Fitting a nanobody to a DUF3168 protein

How can a binder grip a surface where charged side chains sit among aromatic rings? Covering a ring rewards greasy contact, but covering a charge costs water that a polar partner must replace. That was the problem posed by this site on a DUF3168 domain-containing protein from Eggerthellaceae.

The target sequence: MDARELRRLLLETGMEVHYGHFTGDHPMPYLTYREVGTRDMSADNRALVRTRRWDIDLYTRGKQPEASAKVEALLDAHGIRFSATEYEAADGAFLQTVYEVRLMA

The starting nanobody: QVQLVESGGGLVQAGGSLRLSCAVSGRTLDDYDVGWFRQAPGKEREFVATIQWGLGDTLYADSVKGRFTISRDTAKNMVFLQMNSLKIEDTALYYCAVIRGIAIRGGKVTVSYVYWGQGTQVTVSS

The predicted pose of the binder on its target:
Amino acid sequence: MDARELRRLLLETGMEVHYGHFTGDHPMPYLTYREVGTRDMSADNRALVRTRRWDIDLYTRGKQPEASAKVEALLDAHGIRFSATEYEAADGAFLQTVYEVRLMA
Amino acid sequence: QVQLVESGGGLVQAGGSLRLSCAVSGRTLDDYDVGWFRQAPGKEREFVATIQWGLGDTLYADSVKGRFTISRDTAKNMVFLQMNSLKIEDTALYYCAVIRGIAIRGGKVTVSYVYWGQGTQVTVSS
Repeated sequence: MDARELRRLLLETGMEVHYGHFTGDHPMPYLTYREVGTRDMSADNRALVRTRRWDIDLYTRGKQPEASAKVEALLDAHGIRFSATEYEAADGAFLQTVYEVRLMA
Repeated sequence: QVQLVESGGGLVQAGGSLRLSCAVSGRTLDDYDVGWFRQAPGKEREFVATIQWGLGDTLYADSVKGRFTISRDTAKNMVFLQMNSLKIEDTALYYCAVIRGIAIRGGKVTVSYVYWGQGTQVTVSS
């Protein structure tokens, strides 16, 4: 799955979707996605399996279980395993839920 | 345990340059942004610049675009801020930070952060 395919998938949630850093004030909830690294498995100095590490960030005003459920149901429906961690903005302006995923290249 | 040590601050005349450094220890940074914030006396801490550790994407506050450059040395686990064409308004305590999320709310860049440094003073004189 590449970045265009991931973006198409996330748009099914009905939220705005933005790659990487963003420059605008966006209505919450919204999603961002960015690649954070590539991990390969190799034999004989060649990659056997290539995975890409992605963060899918959900930004909400406070805790919004319905928004989280949409993202998680979408990932589950496509067999994408994830781990989730919540981070709160220092001034309480947003809650960030980070879904860490590994996708085959 | 994570430690951030800033250095390179000092006194400089307007129009001059300084280079700040931040050494990060105790954590791999691949999942984080590392950045610089500043706080002038009597003002709120404000965003200056970040760099995504893994892929090197950068973000700058409008007030510093074209004058400041953020960079990283992944081998040394260090982040740098090259500050050119310094103005009196750039006088502040500059903090290094390891950051997880960045959002704009009400026209202001706000972050979720994981760790802050102690800061290094930059003073720009006329």

All structures and outcomes here were computed predictions, never tested by experiment. Numbering ran sequentially along each chain, without an antibody scheme. Every substitution was in the binder, and each variant was compared with the reference, the best design up to then.

The first variant changed aspartate 30 to asparagine, tyrosine 32 to phenylalanine, aspartate 33 to phenylalanine and serine 112 to lysine. Their predicted effect was to weaken binding greatly. No reliable complex emerged. In CDR1, Asp33 had formed a salt bridge with target Arg34, and in CDR3, Ser112 had hydrogen-bonded to target Gln96. Either loss could have mattered.

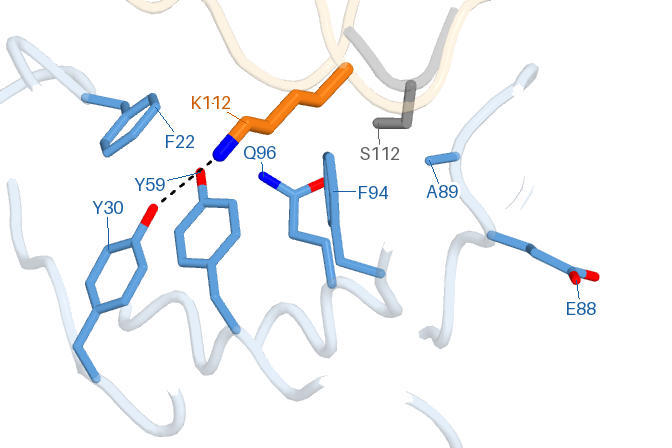
Serine 112 to lysine near target Phe94 and Gln96, with the old side chain gray, the new orange and the target blue. Only one of the repeated predictions is pictured each time, with dashes for its possible hydrogen bonds; the text follows the consensus of the predictions, so the two can differ.

Next came aspartate 30 to glutamate, isoleucine 104 to tyrosine, arginine 105 to leucine and threonine 110 to serine. Versus the reference, this was probably the stronger binder. The longer Glu30 reached target Arg39, while Tyr104 lay against target Phe22, Gly24 and Asp25. Leu105 gave up a salt bridge to target Asp25 but removed a positive charge near target Arg61, and Ser110 hydrogen-bonded to target Asp91. No single change could claim the credit, and all four entered the reference.

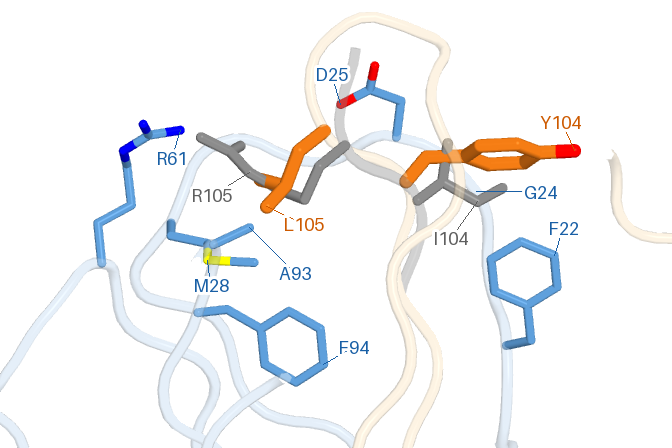
Arginine 105 to leucine and isoleucine 104 to tyrosine, with target Phe22, Asp25, Met28 and Arg61.

For valine 109 to glutamate with valine 114 to lysine, the computed verdict was sharply reduced binding. Neither CDR3 valine had made much target contact, yet the model could no longer place the binder confidently. Perhaps the charges disturbed the loop's shape.

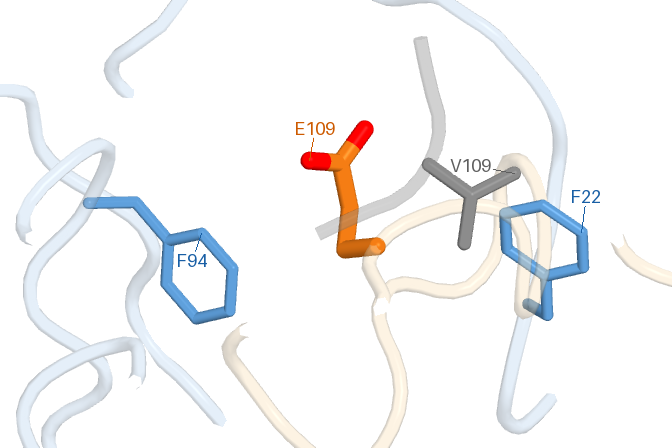
Valine 109 to glutamate, overlaid on the earlier pose near target Phe22 and Phe94.

Once threonine 50 to glutamine and serine 112 to isoleucine were introduced, the predicted interaction weakened. In CDR2, Gln50 gained a hydrogen bond to target His21. Ile112 touched more of the target but lost serine's hydrogen bond to Gln96, and binder Gln52 stopped packing against target Arg34. Extra greasy contact apparently did not repay those losses.

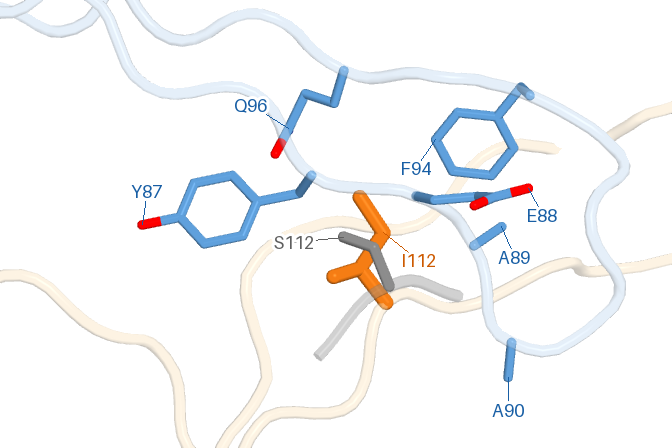
Serine 112 to isoleucine among target Tyr87, Phe94 and Gln96.

Another variant combined isoleucine 99 to lysine, glycine 101 to isoleucine, alanine 103 to serine and serine 110 to arginine. In the model, these weakened binding severely, leaving no dependable pose. Ala103 had rested on target Tyr59 and Phe94, with Gly101 and Ser110 also near Phe94, so added bulk or polarity may have been hard to accommodate.

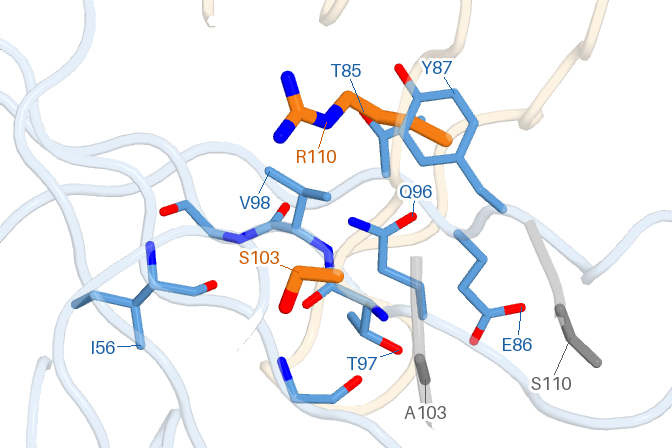
Serine 110 to arginine and alanine 103 to serine, overlaid on the earlier pose with target Tyr87, Gln96 and Val98.

Glycine 101 to alanine with leucine 105 to tyrosine gave what was predicted to be a far weaker binder, with no convincing placement. Even a methyl group might have crowded the backbone at 101, or tyrosine might have overfilled leucine's place against target Met28, Ala93 and Phe94.

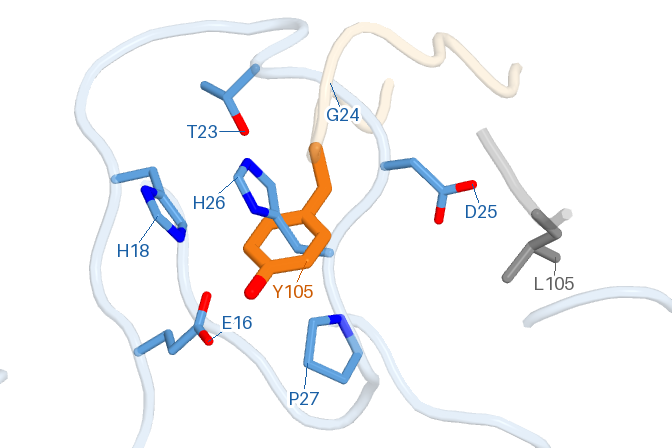
Leucine 105 to tyrosine, overlaid on the earlier pose near target Gly24, Asp25 and His26.

The modelled verdict on aspartate 33 to glutamine with valine 111 to aspartate was greatly reduced binding. The pose became uncertain. Neutral glutamine could not keep the salt bridge to target Arg34. Val111 had bonded backbone to backbone with target Ala90, a pairing that an acid near target Asp91 might have upset.

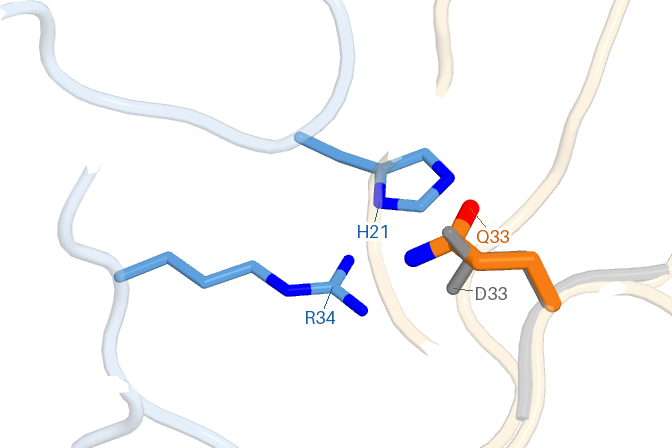
Aspartate 33 to glutamine, overlaid on the earlier pose beside target His21 and Arg34.

With glutamate 30 to tyrosine and glycine 106 to asparagine, the predicted interaction persisted essentially unaltered. Tyrosine only grazed the target, so the lost salt bridge to Arg39 seemed dispensable. Asn106 kept glycine's backbone hydrogen bond to target Asp25. Neither substitution was retained.

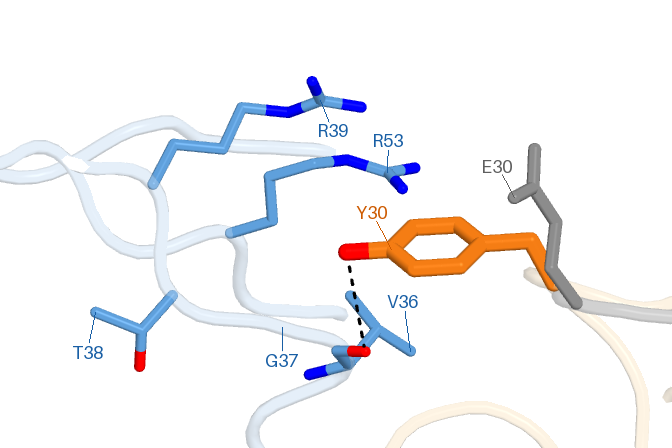
Glutamate 30 to tyrosine near target Val36, Arg39 and Arg53.

The expected effect of glycine 54 to proline with serine 110 to aspartate was to weaken binding. Asp110 found hydrogen bonds to the target backbone but brought its charge close to target Asp91. Pro54 made no lasting contact, and its CDR2 neighbours Gln52 and Leu55 let go of target Arg34 and Glu35, suggesting that the rigid ring distorted that loop.

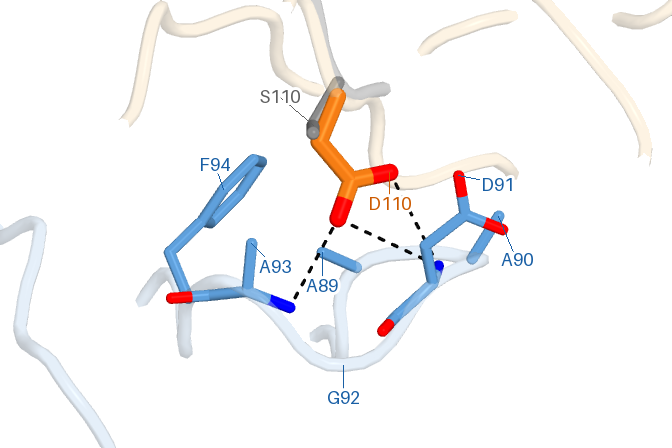
Serine 110 to aspartate beside target Asp91, Ala93 and Phe94.

Versus the reference, the variant with glutamate 30 to aspartate and aspartate 33 to serine was probably the weaker binder. Ser33 still hydrogen-bonded to target His21, but the salt bridges to target Arg34 and Arg39 were gone. Since the latter had seemed dispensable, the Arg34 pair was the likelier loss to matter.

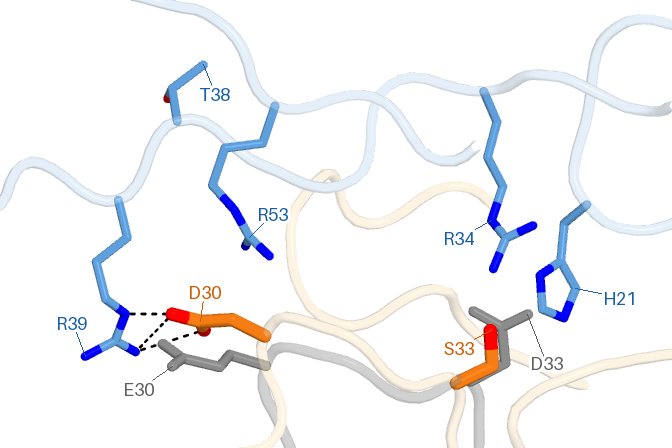
Aspartate 33 to serine and glutamate 30 to aspartate, with target His21, Arg34 and Arg39.

For glutamate 30 to aspartate, glutamine 52 to histidine, alanine 103 to glycine and tyrosine 104 to isoleucine, the computed verdict was much reduced binding. No trustworthy complex formed. Asp30 and Ile104 had been tolerated at the start, which cast suspicion on losing Gln52's hydrogen bond to the target Glu35 backbone, or Ala103's methyl group against the target's rings.

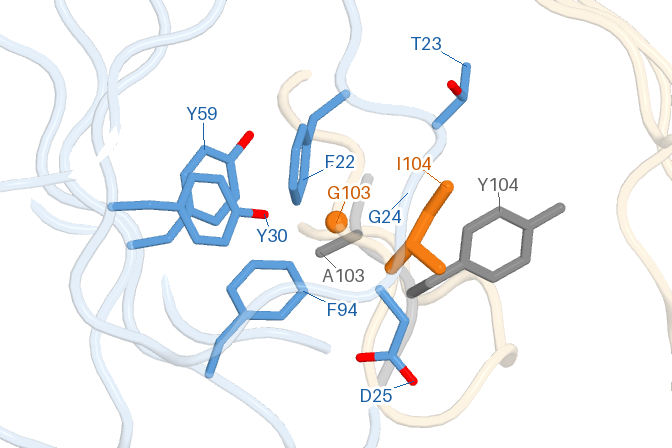
Tyrosine 104 to isoleucine and alanine 103 to glycine, with target Phe22, Tyr59 and Phe94.

Once glycine 54 to lysine and arginine 100 to valine were introduced, the modelled interaction weakened drastically, and no pose was secure. Arg100 had paired with target Asp55 while lying against target Tyr87 and Val98. Valine offered neither that charge nor that reach, though lysine may have shared the blame.

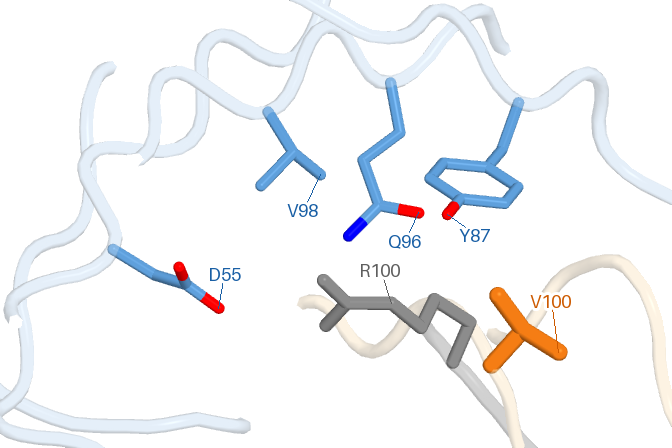
Arginine 100 to valine, overlaid on the earlier pose with target Asp55, Tyr87 and Val98.

Then came glutamate 30 to alanine, glycine 54 to methionine, alanine 103 to leucine and serine 110 to threonine. They were predicted to weaken binding greatly, and the binder's position was left unresolved. One plausible cause was that leucine outgrew alanine's space against target Tyr59 and Phe94.

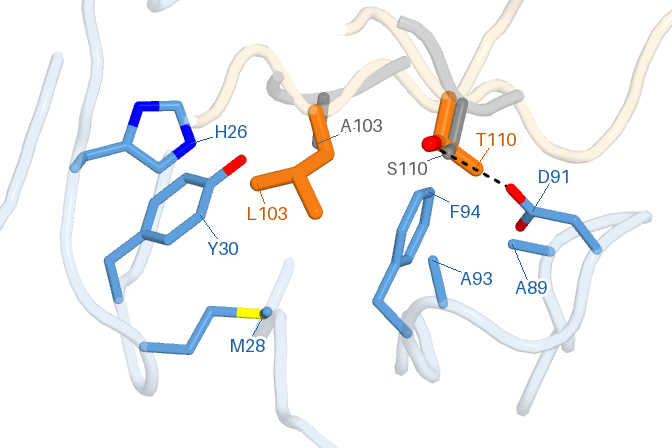
Alanine 103 to leucine and serine 110 to threonine near target Tyr30, Asp91 and Phe94.

Glycine 54 to proline, isoleucine 99 to tyrosine, tyrosine 104 to lysine and serine 110 to proline together made what was probably a much weaker binder. It had no credible pose. The ring against target Phe22 and the hydroxyl facing target Asp91 were both removed, and the prolines could have strained their loops.

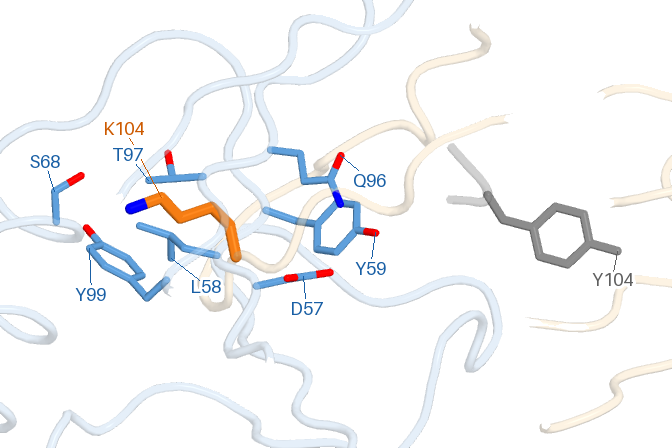
Tyrosine 104 to lysine, overlaid on the earlier pose with target Asp57, Tyr59 and Gln96.

The predicted verdict on arginine 100 to alanine with valine 111 to proline was severely reduced binding. The binder adopted a different pose, with the Ala100 backbone bonded to target His18. Alanine could not pair with target Asp55, and proline, lacking an amide hydrogen, lost the backbone link to target Ala90. Either might have dislodged CDR3.

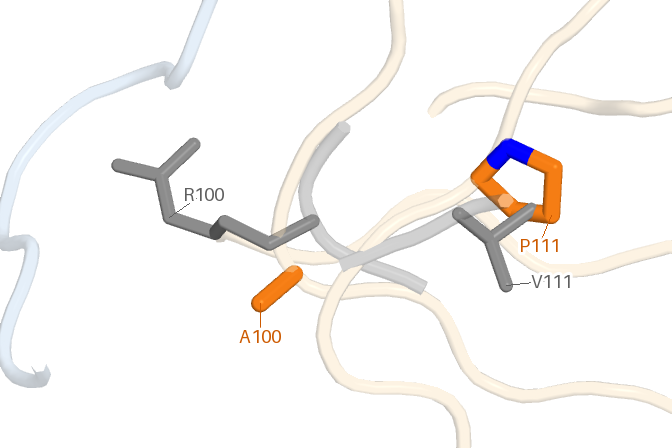
Arginine 100 to alanine and valine 111 to proline, with the old binder overlaid on the new pose and no target residue near enough to draw.

After glycine 54 to serine and isoleucine 102 to phenylalanine, the predicted interaction strengthened. Ser54 hydrogen-bonded to the backbone of target Val36, where glycine had made no regular contact. Phe102 kept the contact with target His21 but not Phe22, and perhaps suited histidine's flat ring better. Both joined the reference, in which Glu30 now paired with target Arg53.

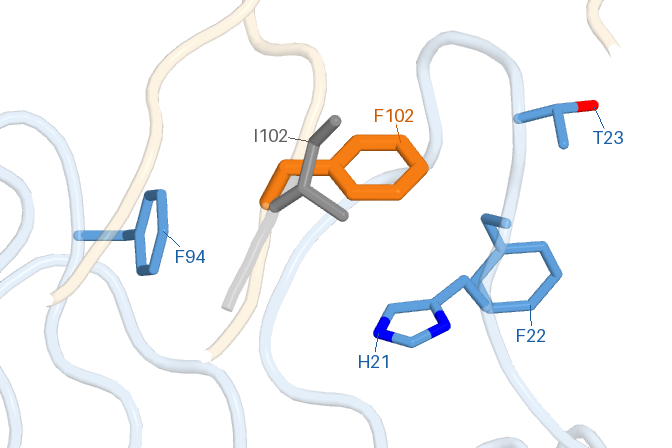
Isoleucine 102 to phenylalanine beside target His21 and Phe22.

A further variant carried glutamate 30 to aspartate, phenylalanine 102 to isoleucine, leucine 105 to arginine and valine 111 to serine. Their computed effect was to weaken binding. Asp30 lost target Arg53, Ile102 lost target His21, and Arg105, despite new hydrogen bonds, sat against the like-charged target Arg61. Ser111 preserved the backbone link to target Ala90, making it a less obvious culprit.

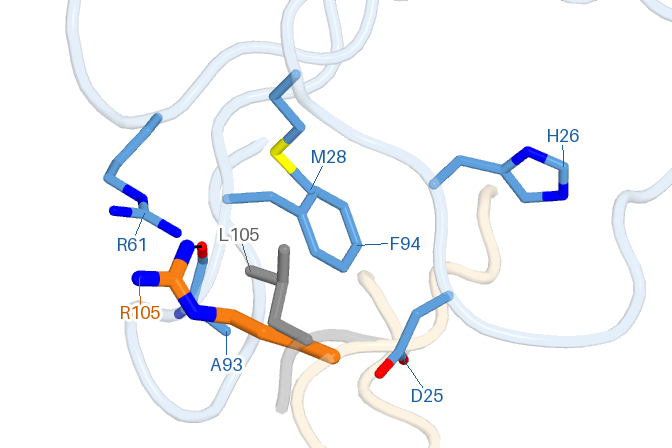
Leucine 105 to arginine near target Asp25, Arg61 and Ala93.

Versus the reference, the variant with leucine 105 to valine and tyrosine 113 to glycine was probably the stronger binder. Val105 kept target Ala93 but lost Met28, and Gly113 only brushed target Tyr87, against which binder Ser112 now packed. These mostly diminished contacts did not readily explain the gain. Both substitutions were kept.

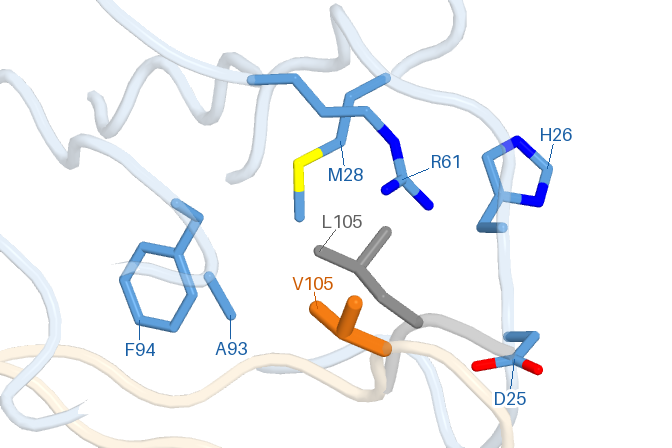
Leucine 105 to valine near target Met28, Ala93 and Phe94.

That variant was the best overall, with a confidently modelled interface and far better predicted binding than the start.

Its sequence: QVQLVESGGGLVQAGGSLRLSCAVSGRTLEDYDVGWFRQAPGKEREFVATIQWSLGDTLYADSVKGRFTISRDTAKNMVFLQMNSLKIEDTALYYCAVIRGFAYVGGKVSVSGVYWGQGTQVTVSS

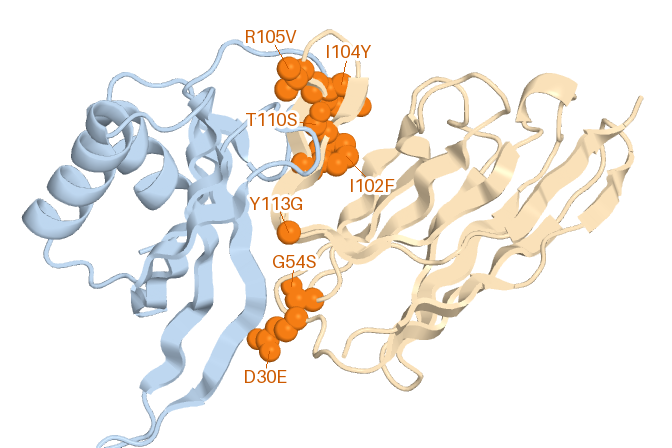
The final complex, with the target pale blue, the binder pale orange and side chains changed from the start as orange spheres.

What did this target want? With substitutions always made in groups, each preference remained an inference. The predictions favored complementary charges: binder Asp33 against target Arg34, Arg100 against target Asp55, and Asp31 against target Arg53, with more latitude at position 30. They favored aromatic rings at binder 102 and 104 against target His21 and Phe22, small residues at 101, 103 and 113, and a modest aliphatic side chain at 105. Hydrogen bonds came from binder Gln52, serines at 54, 110 and 112, and the backbones of 106, 107 and 111. The predictions argued against stripping the charge from 33 or 100, adding bulk at 101 or 103, placing like charges beside target Arg61 or Asp91, and putting proline into the contacting loops.